Tuning a nanobody against a charged site on inorganic pyrophosphatase

This site on Cryobacterium inorganic pyrophosphatase is crowded with charge, with aspartates and glutamates lying among lysines and arginines. Such groups are comfortable in water, so a binder has to repay the cost of burying them while keeping like charges apart. Every structure and binding outcome described here is computed rather than measured.

Target sequence: MTILDVTVEIPRGSRNKYSVDHLTGRIRLDRTLLTEMVYPADSGFIENTLGRDGEPLNALVLLEEPTYPGVGISVRPVGVFRMQNEHGPEVKLICVPVADPRWEHVTEITDVAEYTRDGIRHFFEHYKDLEPGRFVIVEGFGERLEAERLVSTAMHAYRSHDSYEN

Starting nanobody: EVQLVESGGGLVQPGGSLRLSCAASGRTFGMYRFGWFRQAPGQEREFVALISRSDSYTDYSDSAKGRFTISRDNAKNTVYLQMNSLKPEDTGVYFCAASRRRDSTPAYWGQGTQVTVSS

Predicted starting complex, target first:
Amino acid sequence: MTILDVTVEIPRGSRNKYSVDHLTGRIRLDRTLLTEMVYPADSGFIENTLGRDGEPLNALVLLEEPTYPGVGISVRPVGVFRMQNEHGPEVKLICVPVADPRWEHVTEITDVAEYTRDGIRHFFEHYKDLEPGRFVIVEGFGERLEAERLVSTAMHAYRSHDSYEN
Amino acid sequence: EVQLVESGGGLVQPGGSLRLSCAASGRTFGMYRFGWFRQAPGQEREFVALISRSDSYTDYSDSAKGRFTISRDNAKNTVYLQMNSLKPEDTGVYFCAASRRRDSTPAYWGQGTQVTVSS
């Protein structure tokens, strides 16, 4: 069983896009969405991972109650959400909390309610519609095994980066 | 605290080449990802190319793929954009930008350098 540590940046329900400034460790307001749409799940990054673009992998955490910016949470992946934006391909791991029995039976992306998957798809396809020069083309959802492979690669890359250090 | 200064723009004929440079001041150059953006008159600024902090990842717009190459020299605190097979539609002001996170508002922008591709 793959257990990941996610630092939450943007809680479900937020119109504010927060991010951690990795240079200072501060949580900063990047921008407020120009639409009335709100984040459909807690959004953050997976600690100890290094993606191809030099940043940690992103995650959406499915929670009964949203958390707060800066909260760390132990999760397990159940799928991946793939999209393209103005900078190319992007992925978000779909995760559930390890310590919440209400999510114990969700082990695969198809166990996530269709309404929830549709809400995620709709939000990311449209949340930047009013922002000049920004766009998203949704590619869809992938299964848990694909998510686990992505994480494994990114964790290996992270460890190799530390080992390569002078 | 980081200043970005682009250079290397100019007038070039279709099919020609230019190399743009973005000189960055500041001790934390290696902690930023960098991108090139361009803006033609009357158009919105569009993404051209991106390079990661480690320089192991690069990405390009569809119009730039196969013709443009982004690179960085951490010893010289400089980002480059090699532009080959230039076309009139590449005309515009080219901006260098630095950001700390993917899909975030860039923390710093340069003033831009003009590229004009015409006969």

Numbering runs sequentially along each chain, without an antibody scheme, and all mutations are in the nanobody. Each mutant is compared with the parent sequence, the best design up to that point.

1. Ser54Asn/Arg102Lys is predicted to worsen binding. In CDR3, Arg102 forms a salt bridge with target Asp53 and hydrogen bonds to target Asn58 and the Pro56 backbone, while Ser54 in CDR2 has no stable partner. Lysine keeps the charge but lacks arginine's broad spread of hydrogen-bond donors. The mutant cannot be placed reliably on the target, however, and neither mutation can be singled out.

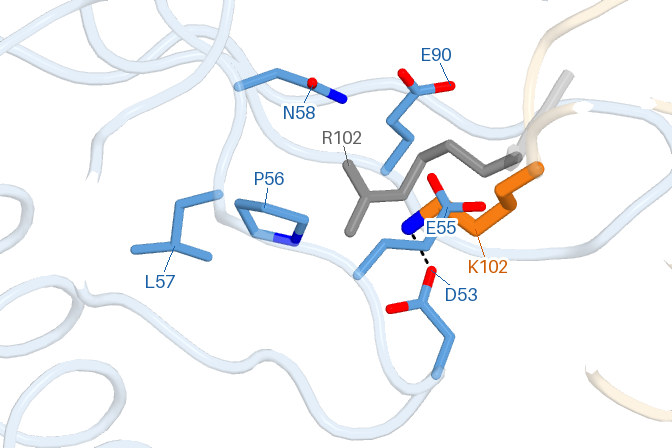
Arg102Lys near target Asp53, Glu55, Pro56 and Asn58, with the old side chain gray, the new one orange and target residues blue. These views use one predicted model apiece and draw its polar contacts as dashes; some don't hold up in repeat predictions, and the text doesn't count them.

2. The nanobody with Tyr32Trp/Tyr57Asp/Arg100Met/Ser104Phe is expected to bind less avidly than the parent sequence. Tyr57 in CDR2 rests against target Arg52 and Asp53, whereas the other three residues make glancing contact at most. An aspartate there would swap a ring for a negative charge beside target Asp53. That is a plausible penalty, but no dependable model of the complex emerges to confirm it.

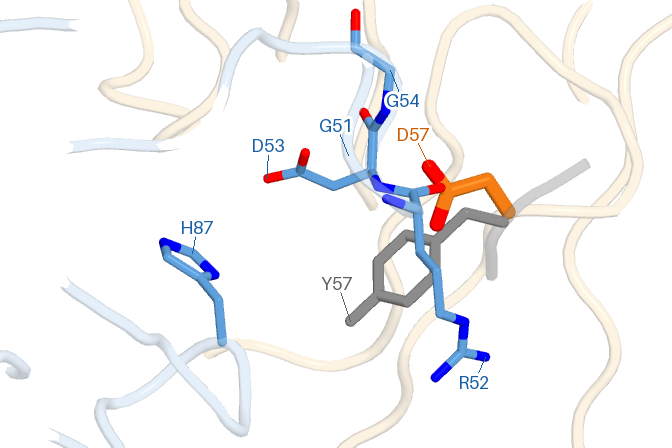
Tyr57Asp, overlaid on the earlier pose, near target Arg52, Asp53 and His87.

3. Asp59Ala/Arg101Tyr/Asp103Glu/Thr105Gly is a setback for predicted binding. In the parent's CDR3, Arg101 pairs with target Glu9 and Glu55, Asp103 pairs with target Lys17, Lys128 and Arg134, and Thr105 hydrogen bonds to target Asp30. Asp59 in CDR2 only grazes target Pro89. The mutant's position is uncertain, perhaps because so much of the loop's polar network is disturbed at once.

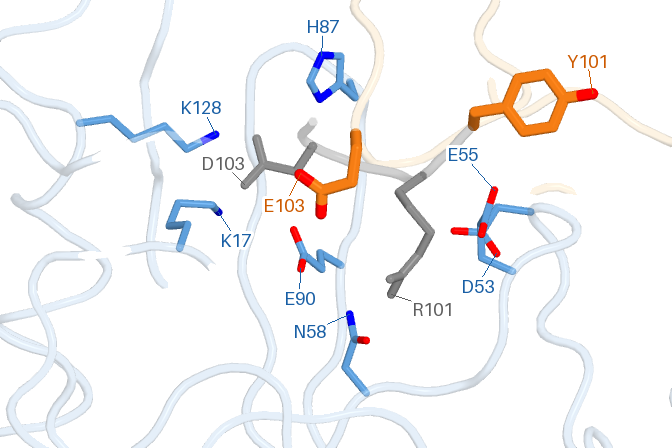
Asp103Glu and Arg101Tyr with target Lys17, Asp53, Glu55 and Lys128.

4. If Ser56Gly/Arg100Leu is introduced, the computed verdict is improvement. Arg100 in CDR3 merely brushes target Asp21, but leucine settles against Ser19, Asp21 and Arg28 on the target's strands. Even charged side chains offer carbon for packing. The nanobody shifts, bringing its Thr28 onto target Leu23 and its Tyr32 and Tyr57 into hydrogen bonds with target Asp21 and His87, respectively, while its Arg33 lets go of target Asp53. Leucine is the likelier cause, since position 56 has no lasting contact either way, although glycine could help CDR2 adjust. Both mutations are carried forward.

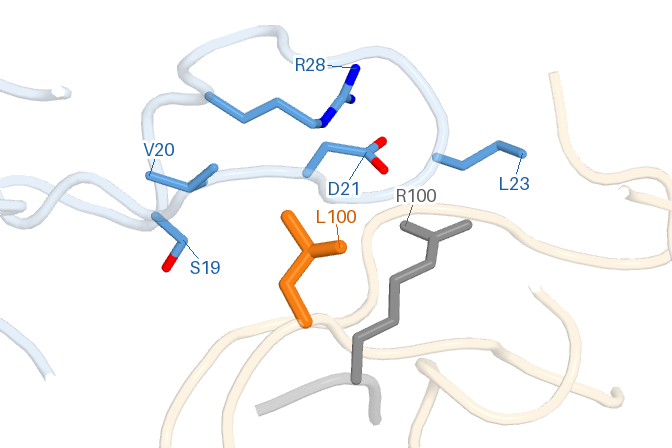
Arg100Leu with target Ser19, Asp21, Leu23 and Arg28.

5. Should Ser54His/Ser104Tyr be adopted, the target is predicted to be held far more weakly. Ser54 has no steady partner, and Ser104 in CDR3 only skims target Ser19 and Asp30. A lightly engaged serine may still have little room around it, so one or both rings may not fit. Without a trustworthy pose, that remains a guess.

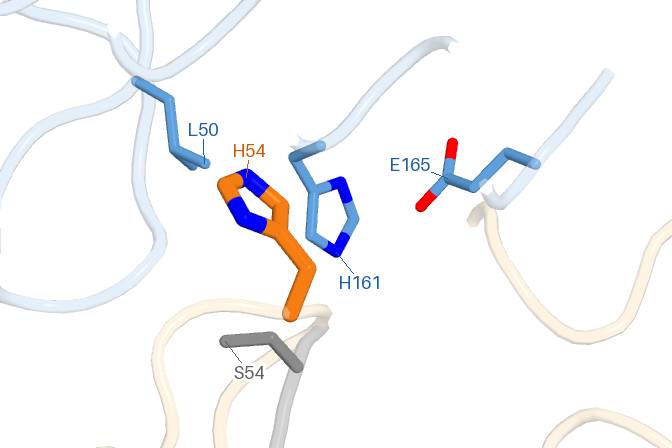
Ser54His, overlaid on the earlier pose, with target Leu50, His161 and Glu165.

6. With Ser54Asn in place, modelled binding rises. The amide reaches where serine does not, hydrogen bonding to the backbone of target Arg52 and lying against target Asp53. Nearby, nanobody Ser52 and Leu50 gain packing against target Asp53 and His87, respectively, and nanobody Arg33 recovers its salt bridge to Asp53. The mutation joins the parent sequence. This casts suspicion on Arg102Lys in mutant 1, though the background there is different.

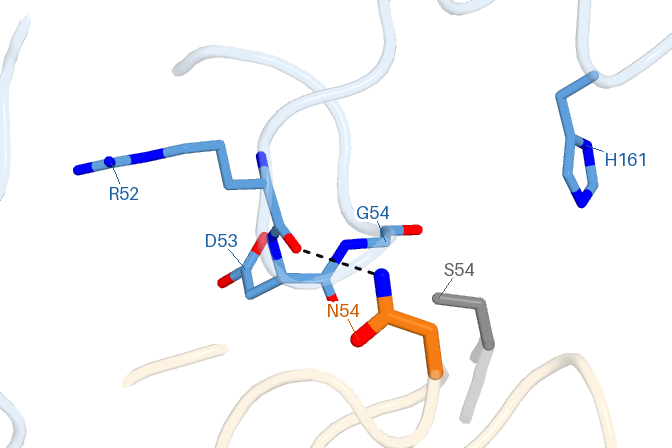
Ser54Asn beside target Arg52, Asp53 and Gly54.

7. For Arg102Gln, the predicted verdict is worse binding. Glutamine keeps the main-chain hydrogen bond to target Glu55 and meets target His87, but gives up the salt bridge to Asp53 and the bonds to Pro56 and Asn58 on the target. Nanobody Asn54 also loses its new contacts, so the cost may be spread over two loops.

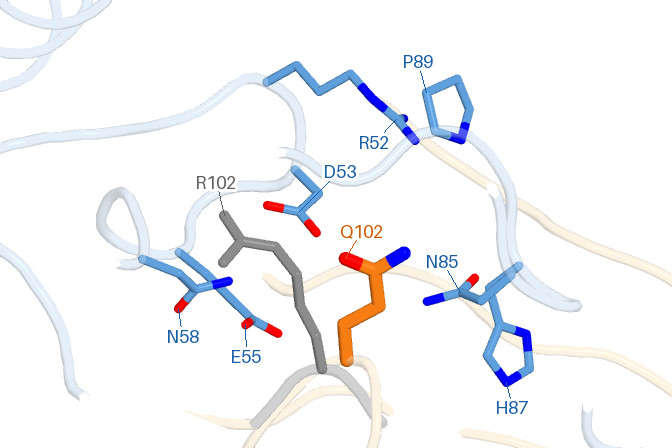
Arg102Gln with target Asp53, Glu55, Asn58 and His87.

8. The nanobody with Tyr57Phe is expected to bind about as avidly as the parent sequence. Removing the hydroxyl removes a hydrogen bond to the backbone of target His87, but the ring still lies against that residue and now meets target Gly88. The hydroxyl therefore seems dispensable. The parent sequence stays unchanged.

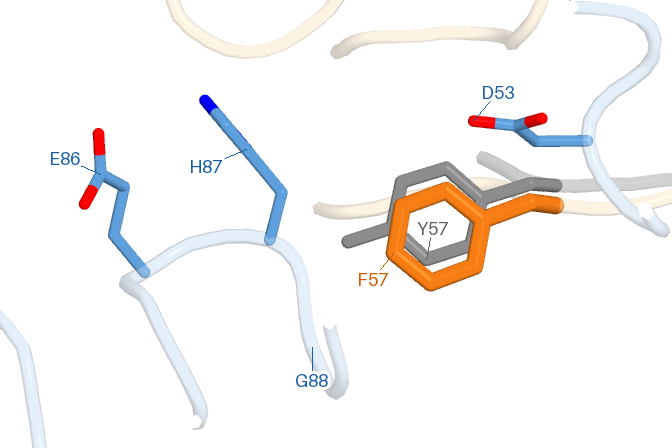
Tyr57Phe beside target His87 and Gly88.

9. Tyr32His/Asp59Gly/Leu100Gln/Arg102Phe is a large setback for computed binding. All four original residues are engaged: Tyr32 and Asp59 hydrogen bond to target Asp21 and His87, respectively, Leu100 covers the target's strands, and Arg102 pairs with target Asp53. Making a packing residue polar while putting a hydrophobic ring among acids looks unfavorable, but no convincing complex is available to apportion the damage.

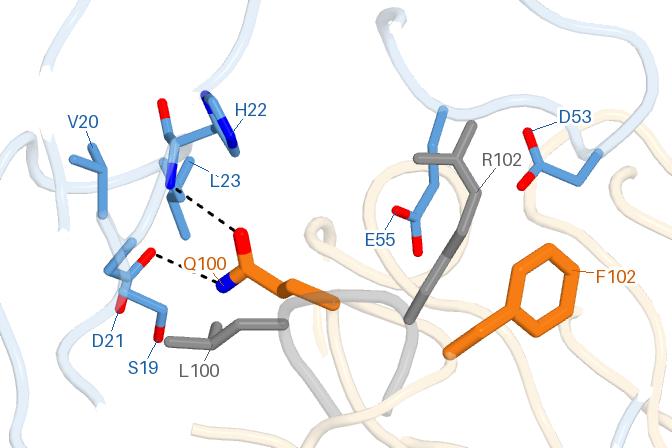
Arg102Phe and Leu100Gln with target Ser19, Asp21, Asp53 and Glu55.

10. If Asp103Trp is introduced, the prediction is severe impairment. Asp103 sits in a basic cluster, forming salt bridges with target Lys17, Arg31, Lys128 and Arg134 and a hydrogen bond with target Tyr127. The mutant has no well-defined pose. This substitution alone is responsible, though the cause could be the lost charge, the bulk of the indole, or both.

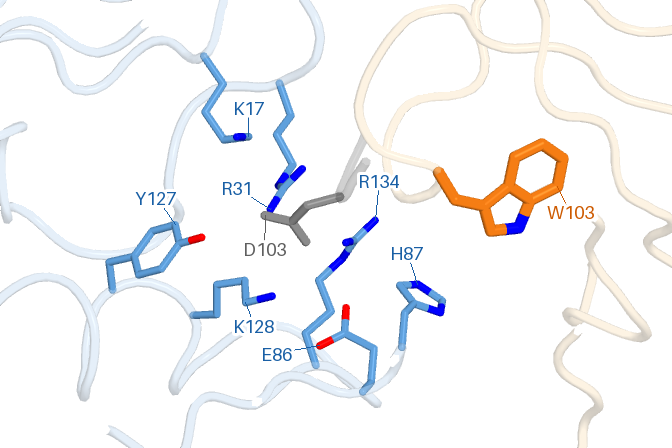
Asp103Trp, overlaid on the earlier pose, among target Lys17, Arg31, Tyr127, Lys128 and Arg134.

11. Should Arg102Lys/Thr105Asp be adopted, the target is predicted to be held about equally tightly. Lysine preserves the salt bridge to target Asp53 but drops the bonds to target Pro56 and Asn58. Asp105 gains salt bridges with target Arg31 and Arg134, yet brings its charge close to target Asp30, and nanobody Asp103 loses its own pairing with Arg134. Gains and losses may cancel, and neither mutation is kept.

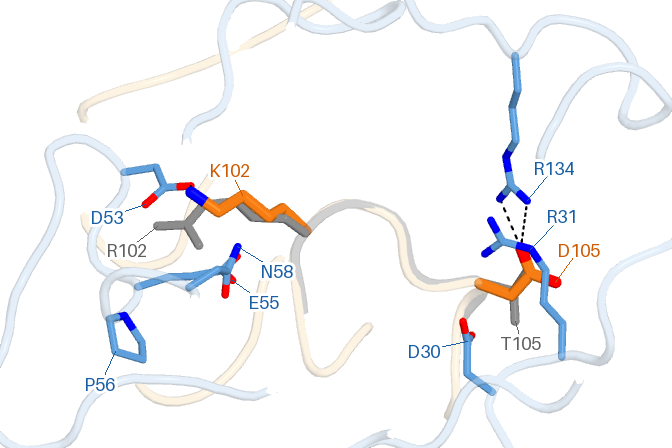
Arg102Lys and Thr105Asp with target Asp30, Arg31, Asp53, Glu55 and Arg134.

12. With Met31Leu/Phe34Met/Tyr57Phe/Thr105Asn in place, predicted binding rises. In CDR1, Leu31 nestles against target His22 and Leu23, where methionine has no steady contact, and position 34 remains unengaged. Phe57 leaves target His87 for target Arg52 and Asp53. Asn105 keeps the main-chain bond to target Asp30, sheds threonine's other contacts there and hydrogen bonds to target Arg134, which again parts from nanobody Asp103. A neutral amide may suit a spot between opposite charges, but the credit cannot be divided. All four mutations go forward.

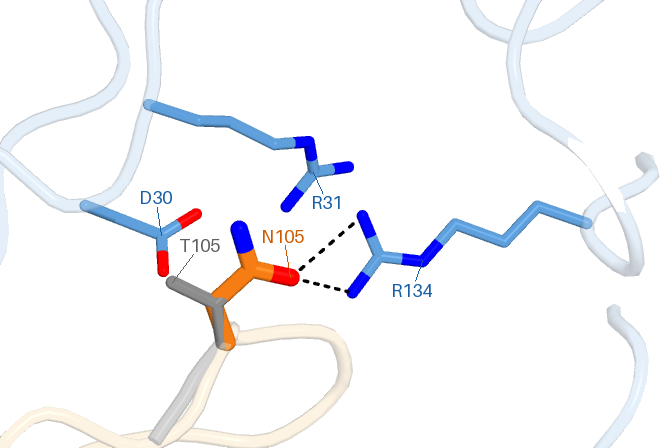
Thr105Asn with target Asp30, Arg31 and Arg134.

13. For Leu100Phe/Arg101Tyr/Arg102Ile/Ser104Tyr, the computed verdict is much worse binding. The mutant removes both CDR3 arginines that pair with target Glu9, Glu55 and Asp53, and crowds three aromatic rings into a short stretch. Lost charge complementarity and excess bulk are both reasonable suspects, but the modelled complex is too uncertain to distinguish them.

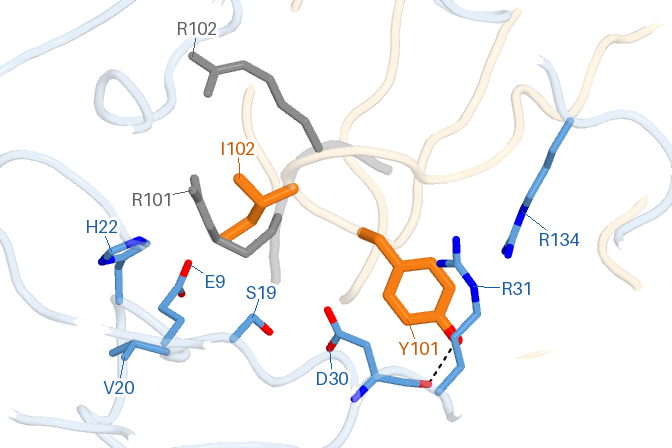
Arg102Ile and Arg101Tyr with target Glu9, Ser19, Asp30 and Arg31.

14. The nanobody with Arg53Lys/Arg102Asn is expected to bind about as well as the parent sequence, which is retained. In CDR2, Lys53 reproduces arginine's backbone bond to target Asp53 and its packing against target Gly54 and Glu55. Asn102 keeps only the main-chain bond to target Glu55, so the salt bridge from this position is evidently not essential here. Compensation may come from nanobody Asn54 meeting target Gly54 and nanobody Asp103 regaining target Arg134. The contacts do not fully explain the contrast with Arg102Gln.

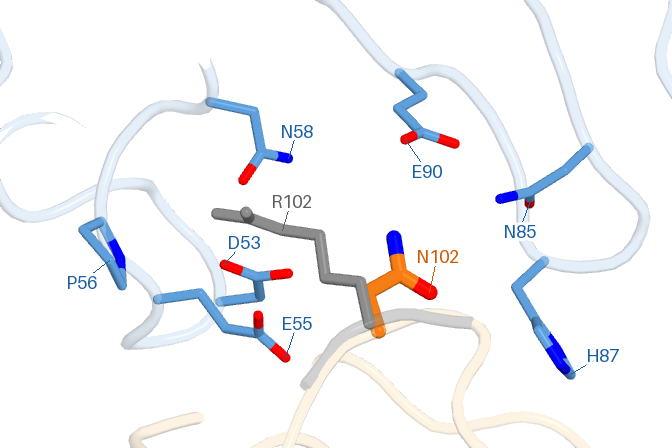
Arg102Asn with target Asp53, Glu55, Pro56 and Asn58.

15. Asp59Tyr/Tyr108Asp is a major setback for predicted binding. Tyr108 in CDR3 hydrogen bonds to target Asp21 and leans on target Arg28, and aspartate does neither. Tyr59 trades a hydrogen bond to target His87 for packing against His87 and Gly88. The nanobody moves, and although its Arg101 finds new partners, its Leu31 loses target His22 and its Tyr32 loses target Asp21. The loosening around Asp21 probably matters, but either mutation could drive the shift.

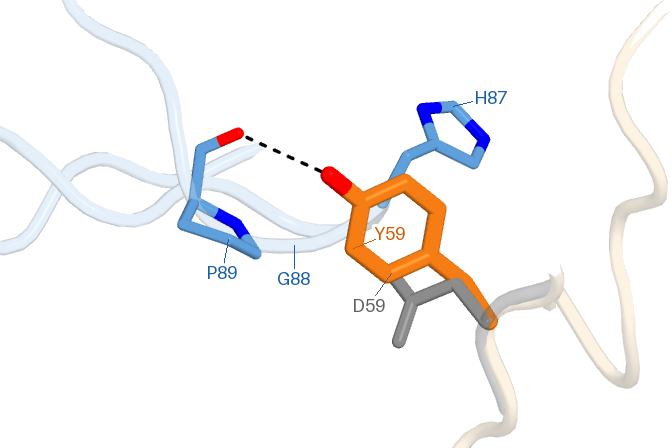
Asp59Tyr, with the old binder overlaid on the new pose, beside target His87, Gly88 and Pro89.

16. If Arg33Ala/Asp59Ala is introduced, the prediction is improvement. Arg33 in CDR1 gives up salt bridges to target Asp53 and Glu55, and Ala59 packs against target His87 in place of a hydrogen bond. Nanobody Phe57 now reaches target Pro89, while Arg102 exchanges some contact with target Glu55 for bonds to the backbone of target His87 and Pro89. Smaller side chains may let this target loop sit closer, and the lost salt bridges may scarcely have repaid their desolvation. Neither mutation is tested alone, and both are kept.

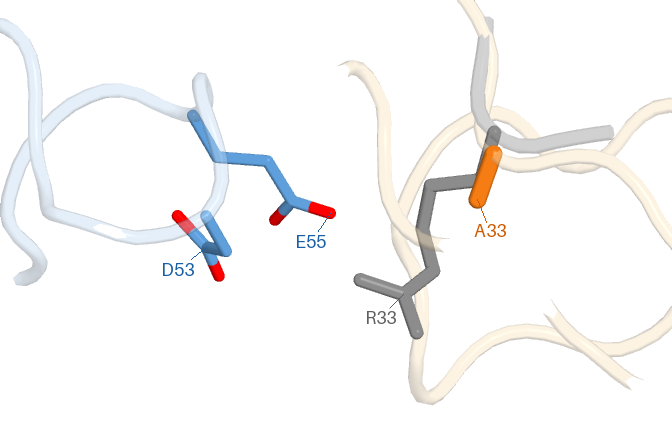
Arg33Ala with target Asp53 and Glu55.

Mutant 16 is the best design overall, with a confidently modelled interface and far better predicted binding than the start. It carries Met31Leu/Arg33Ala/Phe34Met/Ser54Asn/Ser56Gly/Tyr57Phe/Asp59Ala/Arg100Leu/Thr105Asn.

Final nanobody: EVQLVESGGGLVQPGGSLRLSCAASGRTFGLYAMGWFRQAPGQEREFVALISRNDGFTAYSDSAKGRFTISRDNAKNTVYLQMNSLKPEDTGVYFCAASLRRDSNPAYWGQGTQVTVSS

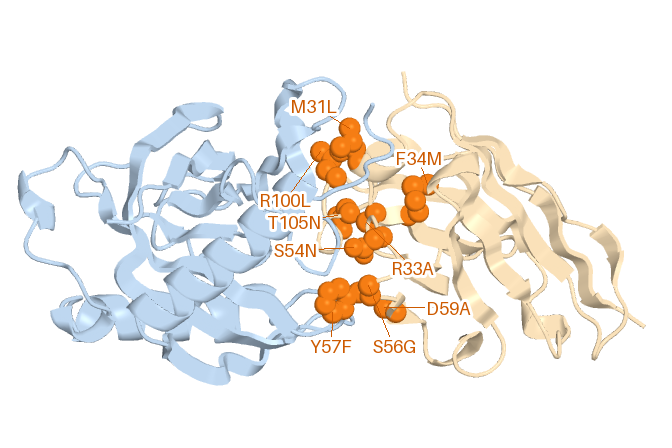
The final complex, with the target pale blue, the nanobody pale orange and side chains that differ from the start as orange spheres.

For all the charge on this site, the predictions favor a few well-placed charges surrounded by neutral packing. On one side, they favor nanobody leucines at 31 and 100 against target Ser19, Asp21, His22, Leu23 and Arg28, with tyrosines at 32 and 108 bonding to target Asp21. On the other, the target loops bearing Asp53 and His87 are well served by asparagine at 54, an aromatic ring at 57 and, taken together, alanines at 33 and 59.

In CDR3, the preferred design keeps Arg101 facing target Glu9, Arg102 facing target Asp53, and a neutral amide at 105 between target Asp30 and Arg134. Position 102 tolerates lysine or asparagine in some combinations, though glutamine alone is predicted to weaken binding. Aspartate remains the best-supported choice at 103, even though its salt bridges do not persist in the final model. The predictions argue directly against tryptophan at 103. Less directly, because these come only in combination, they discourage aromatics at 101, 102 or 104 and aspartate in place of the ring at 57 or 108.